Nanobody designs against a Runella nucleotidyltransferase domain protein

The target is a polymerase beta nucleotidyltransferase domain-containing protein from Runella: MVSSFAFFDEIKNYLRQQRVTKAALFGSFARGEQHEFSDIDLAIEKEGMTFFELLQMEEDLEKLTQRKIDIVEFSAIKPSIRPYIIKDLIRLV

The starting nanobody, numbered sequentially like the target, is: QVQLVESGGGLVQAGGSLRLSCAASGYTSSIRGIGWYRQAPGKERELVAGIRRSDDFTYYADSVKGRFTISRDNAKNTVYLQMNSLKPEDTAVYYCAAKASGNTGGPYWGQGTQVTVSS

Predicted complex (target, then binder):
Amino acid sequence: MVSSFAFFDEIKNYLRQQRVTKAALFGSFARGEQHEFSDIDLAIEKEGMTFFELLQMEEDLEKLTQRKIDIVEFSAIKPSIRPYIIKDLIRLV
Amino acid sequence: QVQLVESGGGLVQAGGSLRLSCAASGYTSSIRGIGWYRQAPGKERELVAGIRRSDDFTYYADSVKGRFTISRDNAKNTVYLQMNSLKPEDTAVYYCAAKASGNTGGPYWGQGTQVTVSS
């Protein structure tokens, strides 16, 4: 059995193992508007992270959480939507 | 297994344009994303551009932002790299690579296509 608290701890532990330096939730989970089918949206910062490493992290976290995971780098967030994302962030790492 | 075939490379003068194609075949439904890499002589292979299958999110290396565009066609088995305003430092072998679900041995790679930009 996995609760919402339990899978956030699993996410935190995974990201630390992957040497991620900064990570935050955004989207519905950050606003408390999630439902049972909501995707988990993560913004991360990791020095030297490659595109394929990002895709592998999504796959790994999807296995851990049984939810679709959308990862973006903080630096890759479009300027037009960045204020809306930063407004609601919940820091994980 | 996934097979990738690149095409569209060649010789072009600085300031010119080329369009590379990457045709995927085999178990293409497993693909999570496709990237274009390049390797110049004596340098490490570097990611140039990538596209995530689920939502077409795109990634670009700083050195090519504003000049290169990655896209997919409607069939979603072919990915393109439009290269504009080419510079001599863009000279390299260009490879496409596909990250497939469950494959921990690394991505599938094409054979590469040479791009040469003359000054």

Every structure and effect here is computed, by comparing predicted interfaces, and none is measured.

1. What does the binder swap Phe57Met/Pro107Ile do to target engagement? Prediction: probably stronger engagement than the starting design. In CDR2, Phe57 rests against the target's Val72 and Ala76, whereas the flexible Met57 lies against target Phe51. In CDR3, Ile107 takes over proline's contact with target Phe52. Both may fit these exposed aromatic rings well, though their contributions cannot be separated. Both carry forward in the best design so far.

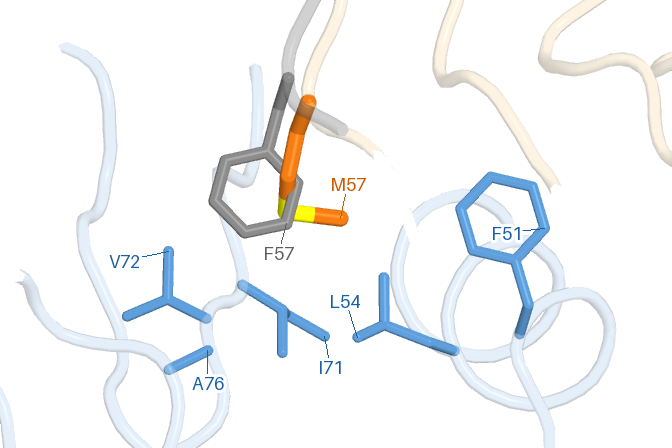
Phe57Met is shown with target Phe51, Val72 and Ala76, with the old side chain gray, the new one orange and target residues blue. Here and below, any dashes link polar atoms that lie close in one sampled model; the text counts only contacts that most of the models share.

2. Is the Arg32Gln/Gly35Asp/Arg52Tyr design a stronger binder? Prediction: no, much weaker, and the model cannot place it reliably. Arg32 in CDR1 forms salt bridges with target Glu58 and Glu62. Arg52 in CDR2 pairs with Glu58, lies against Phe51 and Leu55, and hydrogen-bonds to the Ile71 backbone. Removing both positive charges, while adding an acid near target Phe52, plausibly suits this acidic and oily surface poorly.

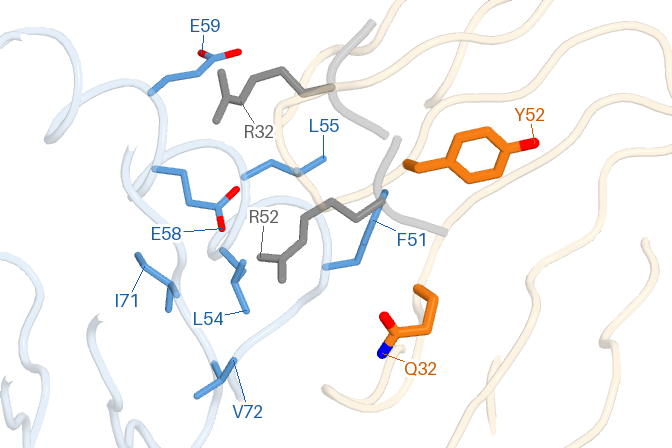
Arg52Tyr and Arg32Gln are shown with target Leu55, Glu58, Glu59 and Ile71.

3. How does Arg32Lys/Met57Ser/Lys99Phe bind compared with the best design so far? Prediction: more weakly, with an uncertain position on the target. Lys99 in CDR3 lies along target Phe52, Leu55 and Gln56, hydrogen-bonds to Gln56 and forms a salt bridge with Glu59. Phenylalanine can offer neither polar interaction, and Ser57 has little to set against target Phe51. Lys32 keeps its charge, but has less reach than arginine.

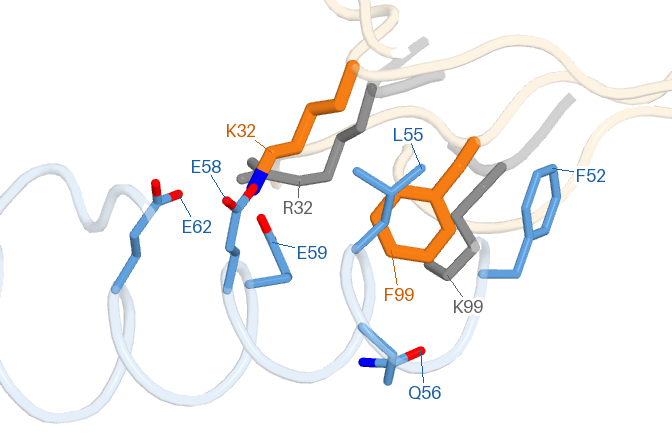
Lys99Phe and Arg32Lys are shown with target Phe52, Gln56, Glu59 and Glu62.

4. Is the interaction likely to be reinforced by Arg32Lys/Gly35Ile/Lys99Asn? Prediction: no, likely severely undermined. No dependable binding arrangement emerges, so new contacts are unknown. Besides shortening Arg32, the design trades Lys99 for a short, neutral residue that cannot form the salt bridge to target Glu59. Isoleucine may also crowd the spot where Gly35 just grazes target Phe52.

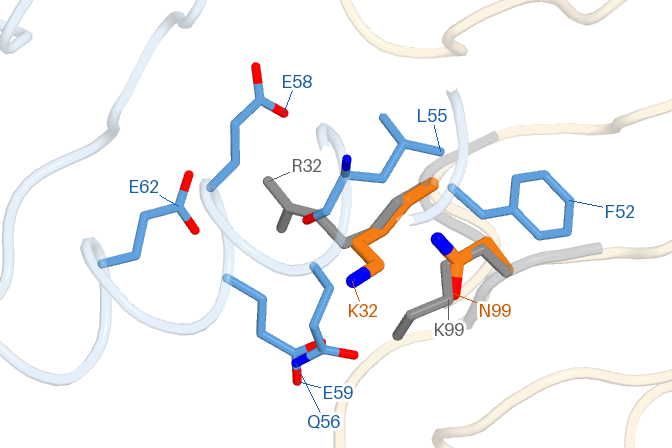
Lys99Asn and Arg32Lys, laid onto the earlier design's pose, are shown with target Phe52, Glu59 and Glu62.

5. At a best estimate, does Arg32Lys/Gly33Ala/Lys99Tyr strengthen, weaken or preserve binding? Prediction: it weakens binding greatly and leaves the placement in doubt. Tyrosine can hydrogen-bond, but lacks the charge that Lys99 offers target Glu59. Ala33 adds a methyl group where CDR1 passes close to target Phe52 and Leu55. Since Arg32Lys again accompanies a swap at 99, neither can take the blame alone.

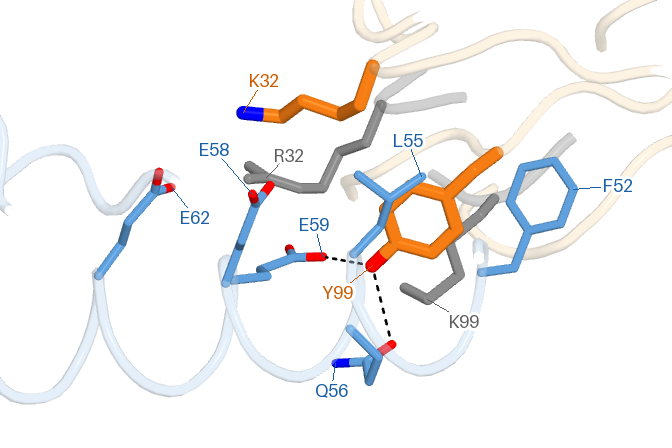
Lys99Tyr and Arg32Lys are shown with target Leu55, Gln56, Glu59 and Glu62.

6. What consequence does Arg32Lys/Arg52Tyr/Ser54Tyr have for engagement? Prediction: probably far weaker engagement, with no trustworthy model of the complex. Lys99 remains this time, but Tyr52 cannot reproduce arginine's salt bridge to target Glu58, which Arg32 also serves. Tyr54 puts a large ring where serine only brushes target Lys68. Disturbing both arginines around Glu58 is a plausible cause.

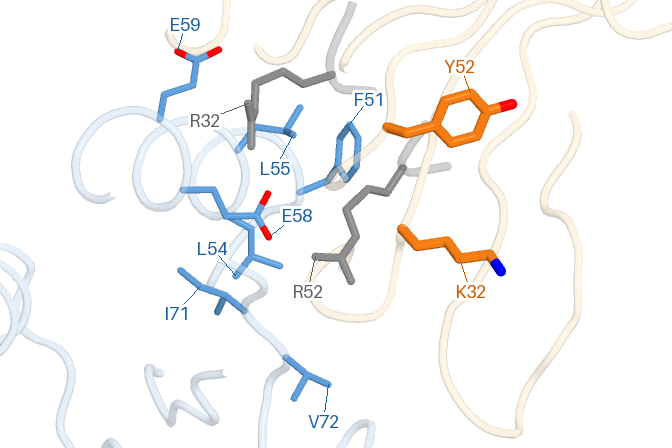
Arg52Tyr and Arg32Lys are shown with target Phe51, Leu55, Glu58 and Ile71.

7. Does Met57Leu/Ala100Val/Ile107Leu make a stronger binder? Prediction: no, a much weaker one, which the model cannot dock with confidence. Met57 contacts target Phe51, Ile107 contacts Phe52, and Ala100 sits at the edge of Glu59. All three stay hydrophobic, so the old contacts do not explain such a large loss. Branched leucine may fit position 57 less well than methionine, but that swap is not isolated.

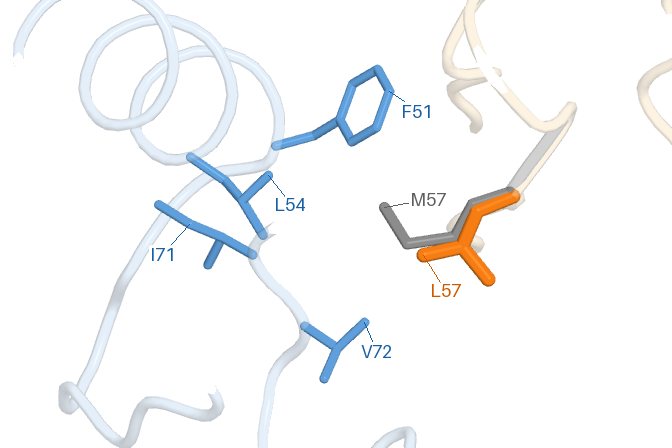
Met57Leu, laid onto the earlier design's pose, is shown with target Phe51, Leu54, Ile71 and Val72.

8. How does Gly50Glu/Ile51Val compare with the best design so far? Prediction: it binds more weakly, and in a different orientation. Both CDR2 residues originally touch target Phe51 only lightly. Afterwards Glu50 has no consistent partner, and Val51 skims target Phe51 and Leu55. A charged side chain may be hard to accommodate where glycine lets the binder approach a hydrophobic ring.

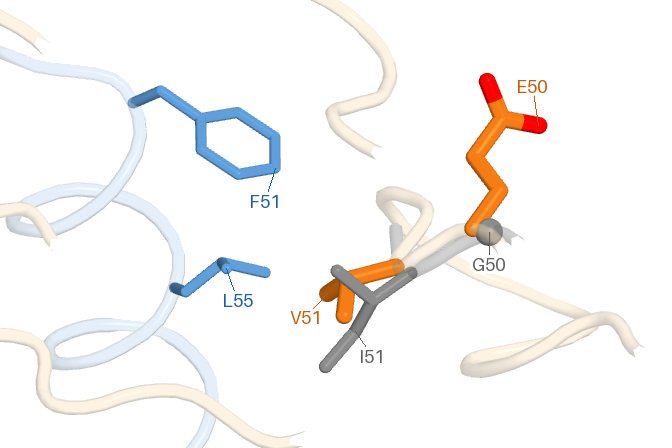
Ile51Val and Gly50Glu are shown with target Phe51 and Leu55, with the old binder laid onto the new pose.

9. Is Ile34Thr/Ser54Lys/Gly105Asn likely to reinforce the interaction? Prediction: yes, likely reinforced. Where Ser54 merely brushes target Lys68, Lys54 forms salt bridges with Glu58 on the helix and Asp70 on a strand, and hydrogen-bonds to the Ile69 backbone. Thr34 keeps isoleucine's faint contact with target Phe51 and Phe52, and Asn105 comes just within reach of Glu59. The lysine is the likeliest contributor, though not tested alone. All three swaps join the best design so far.

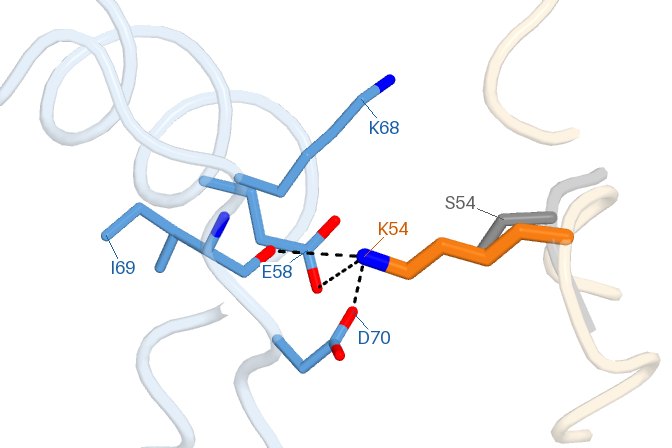
Ser54Lys is shown with target Glu58, Lys68, Ile69 and Asp70.

10. Would you expect Arg32Tyr/Ile107Phe to strengthen, weaken or preserve binding? Prediction: it weakens binding. Tyr32 lies against target Leu55 and Glu59 and hydrogen-bonds to Gln56, but arginine's salt bridges to Glu58 and Glu62 are gone, although Lys54 picks up Glu62. Phe107 still meets target Phe52, while binder Ala97 loses that ring and Met57 loses target Leu54. The new aromatic contacts apparently do not repay these losses.

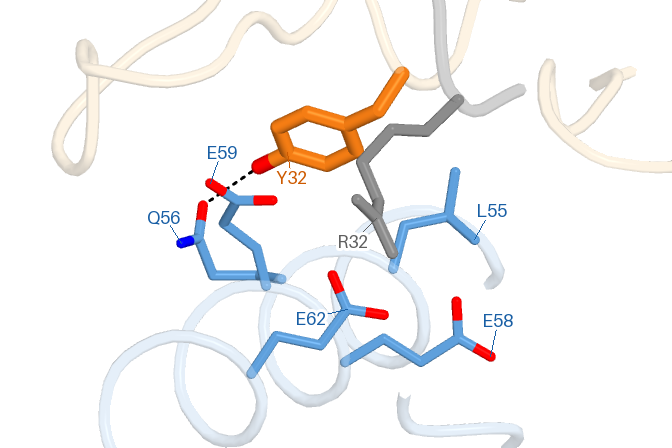
Arg32Tyr is shown with target Leu55, Gln56, Glu58, Glu59 and Glu62.

11. What follows for engagement from Gly50Leu/Lys99Arg/Asn105Ser? Prediction: probably much weaker engagement, without a reliable binding position. Arg99 retains the positive charge that lysine presents to target Glu59, and Asn105 has only a marginal contact there to lose. Leu50 adds considerable bulk beside target Phe51, so crowding is a reasonable suspicion, though unproven.

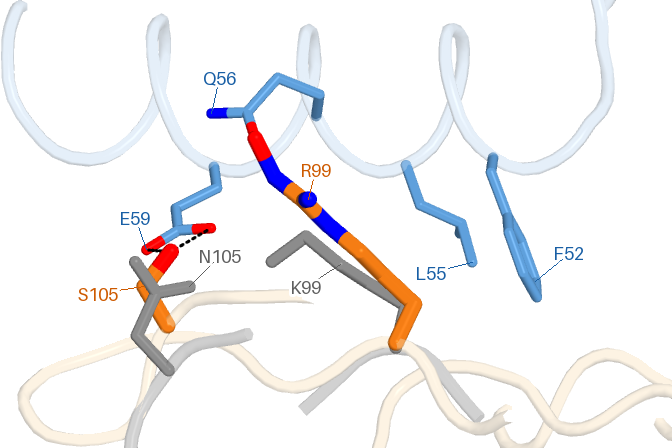
Lys99Arg and Asn105Ser are shown with target Phe52, Leu55, Gln56 and Glu59.

12. Is the Gly50Asn/Arg52Glu/Ile107Ser design a stronger binder? Prediction: no, far weaker, and it docks differently. Asn50 now lies against target Phe51, Phe52 and Leu55. Glu52 keeps contact with Phe51 but loses arginine's links to Leu55, Glu58 and the Ile71 backbone. Ser107 leaves target Phe52 and makes a backbone hydrogen bond with Lys68. Reversing a charge beside Glu58 and removing hydrophobic cover from Phe52 probably both disfavor the earlier arrangement.

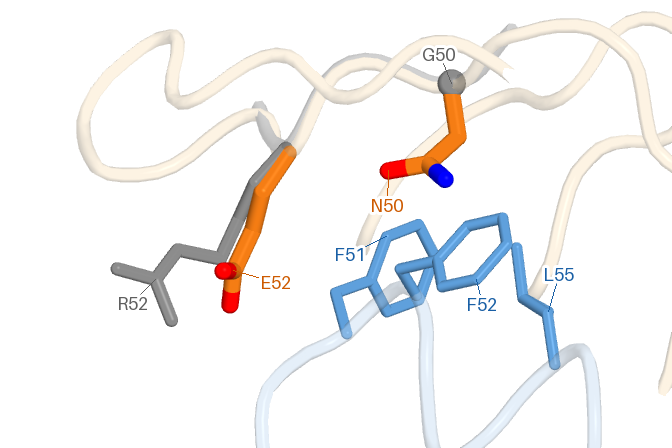
Arg52Glu and Gly50Asn are shown with target Phe51, Phe52 and Leu55, with the old binder laid onto the new pose.

13. How does Arg32Phe/Ile51Val/Ala98Ser bind relative to the best design so far? Prediction: more weakly. Phe32 rests on target Leu55 and Glu59 but gives up the salt bridges to Glu58 and Glu62, and Lys99 loses its own to Glu59. Val51 and Ser98 remain as peripheral as their predecessors, near target Phe51 and Phe52 respectively. As with tyrosine, a ring at 32 seems a poor exchange for charge.

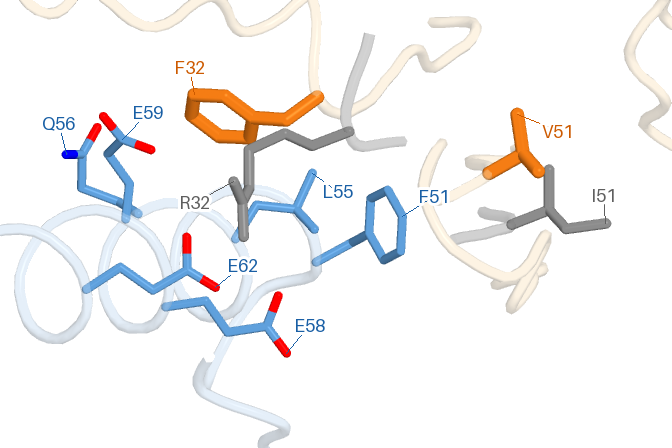
Arg32Phe and Ile51Val are shown with target Phe51, Leu55, Glu58, Glu59 and Glu62.

14. Should Ile51Phe/Ser101Glu reinforce the interaction? Prediction: no, it is likely undermined. The binder's new Phe51 makes no more of the target's Phe51 than isoleucine does. In CDR3, Glu101 presses against target Glu59, which serine only grazes, and bringing these acids together may be unfavorable. Elsewhere, Arg52 settles against target Glu58, but Met57 loses contact with Leu54.

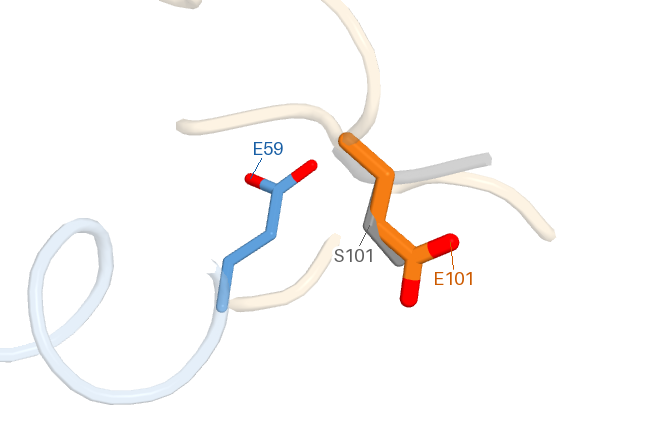
Ser101Glu is shown with target Glu59.

15. What is your estimate for Tyr59Lys/Lys99Arg/Ile107Pro: is binding strengthened, weakened or preserved? Prediction: roughly preserved, so the best design so far stands. Lys59 keeps tyrosine's contact with target Phe51, adding a salt bridge to Glu73 and a hydrogen bond to the Met49 backbone. Arg99 contacts target Phe52 and Leu55 and hydrogen-bonds to Gln56, but drops the Glu59 salt bridge. Pro107 still covers Phe52, while binder Leu47 loses Phe51. Gains and losses may cancel, and Arg99's tolerance here casts more suspicion on Leu50 in design 11.

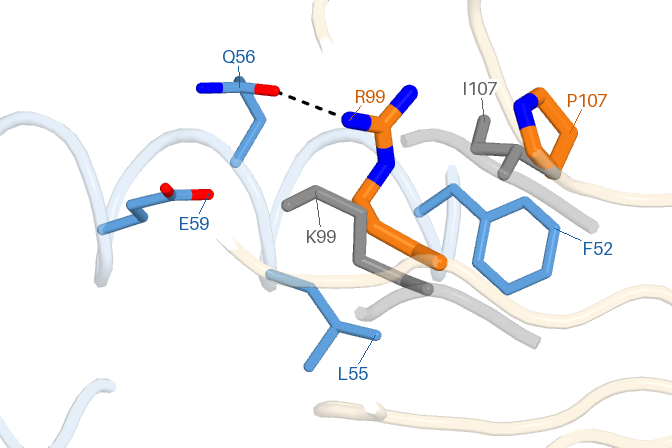
Lys99Arg and Ile107Pro are shown with target Phe52, Leu55, Gln56 and Glu59.

16. How is engagement affected by Ala100Val/Asn103Leu/Ile107Leu? Prediction: it is probably stronger. Leu107 keeps the contact with target Phe52, Val100 stays at the edge of Glu59, and Leu103 newly brushes Gln56. Elsewhere, binder Leu47 meets Phe52, Arg52 lies against Glu58, and Asn105 makes a backbone hydrogen bond with Gln56, suggesting a subtly better seating. All three swaps carry forward. Two also appear in design 7, so that loss may reflect Met57Leu or the different surrounding sequence.

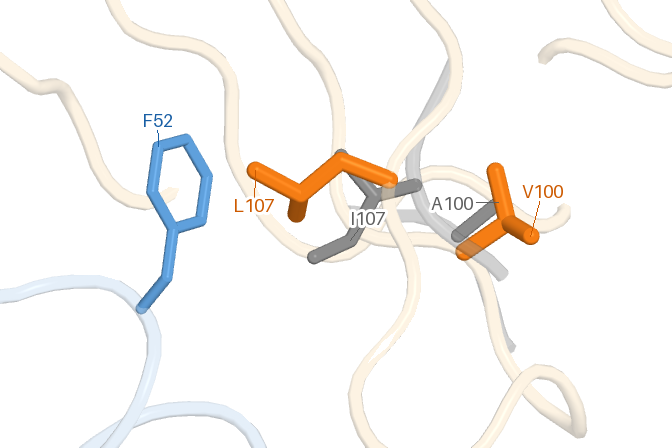
Ile107Leu and Ala100Val are shown with target Phe52.

17. Does Lys54Ser/Thr104Tyr/Leu107Ile give a stronger binder? Prediction: no, a much weaker one. Ser54 has no lasting contact, forfeiting lysine's links to target Glu58, Asp70 and the Ile69 backbone, though Arg32 regains Glu58. Tyr104 loses threonine's light touch on Gln56. Ile107 still meets target Phe52, but the contacts from Leu47 to Phe52 and Asn105 to Gln56 disappear. Together with design 9, this suggests that Lys54 matters.

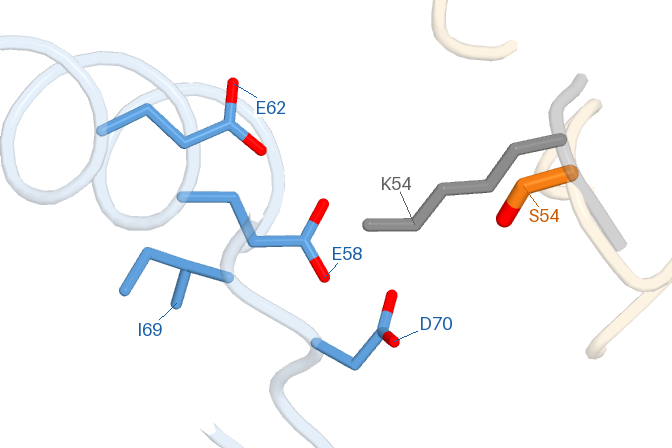
Lys54Ser is shown with target Glu58, Glu62, Ile69 and Asp70.

18. How does Arg32Met/Lys99Asp/Asn105Tyr bind compared with the best design so far? Prediction: far more weakly, and the binder shifts on the target. Met32 only skims target Leu55, leaving Glu59 and the Glu62 salt bridge behind. Asp99 still contacts Phe52 and Leu55, but loses Gln56 and sets a negative charge beside Glu59. Tyr105 loses the backbone hydrogen bond with Gln56. Replacing attraction with repulsion along this acidic helix probably explains much of the loss.

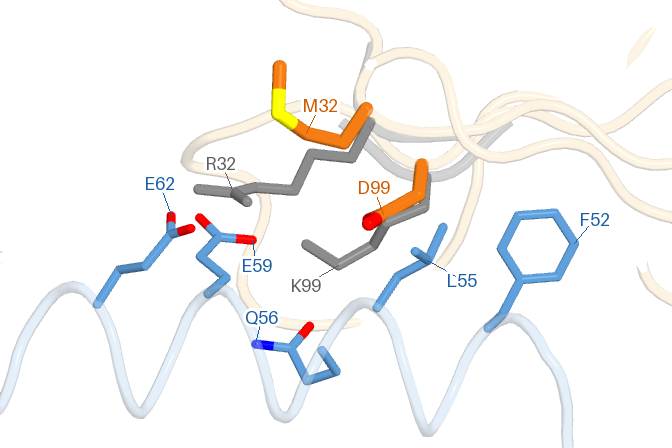
Lys99Asp and Arg32Met are shown with target Phe52, Leu55, Gln56, Glu59 and Glu62.

The best overall is design 16, which differs from the start by Ile34Thr/Ser54Lys/Phe57Met/Ala100Val/Asn103Leu/Gly105Asn/Pro107Leu. It is predicted to bind far better than the starting nanobody, with moderate confidence in the modelled interface.

Its sequence is: QVQLVESGGGLVQAGGSLRLSCAASGYTSSIRGTGWYRQAPGKERELVAGIRRKDDMTYYADSVKGRFTISRDNAKNTVYLQMNSLKPEDTAVYYCAAKVSGLTNGLYWGQGTQVTVSS

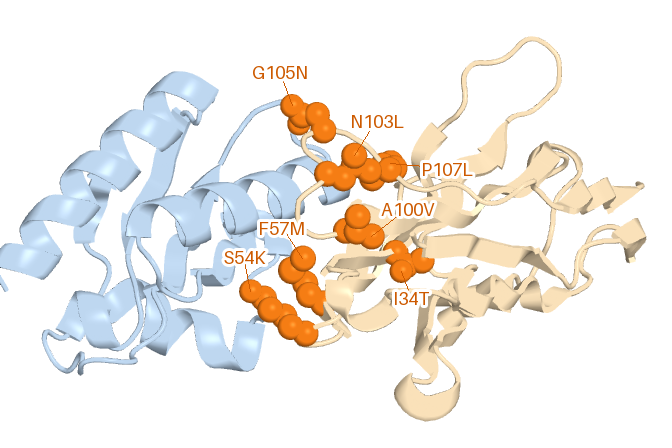
The whole final complex is shown with the target pale blue, the binder pale orange and side chains that differ from the start as orange spheres.

What, then, does this target want? The predictions favor hydrophobic cover for its helical Phe51 and Phe52. Binder Met57 and Tyr59 meet Phe51, while framework Tyr37 and Leu47 join Ala97 and Leu107 around Phe52. Isoleucine and proline can also make the contact at 107.

Beside that patch, they favor long, positive side chains: Arg32 for target Glu62, Arg52 for Glu58, Lys54 for Glu58 and Asp70, and Lys99 for Glu59, with arginine tolerated at 99 in one combination. Arg52 and Lys99 also lay their carbon chains against target Leu55. Hydrogen bonds complete the fit, from Arg52 and Lys54 to the target backbone at Ile71 and Ile69, and from the CDR3 backbone at Gly102 and Asn105 to Glu59 and Gln56.

The predictions disfavor replacing Arg32, even with lysine, removing the positive charge at 52, 54 or 99, introducing acids near the target's glutamates, and enlarging the glycines at 33, 35 and 50. Every design combines swaps, so these preferences are inferred from groups of changes.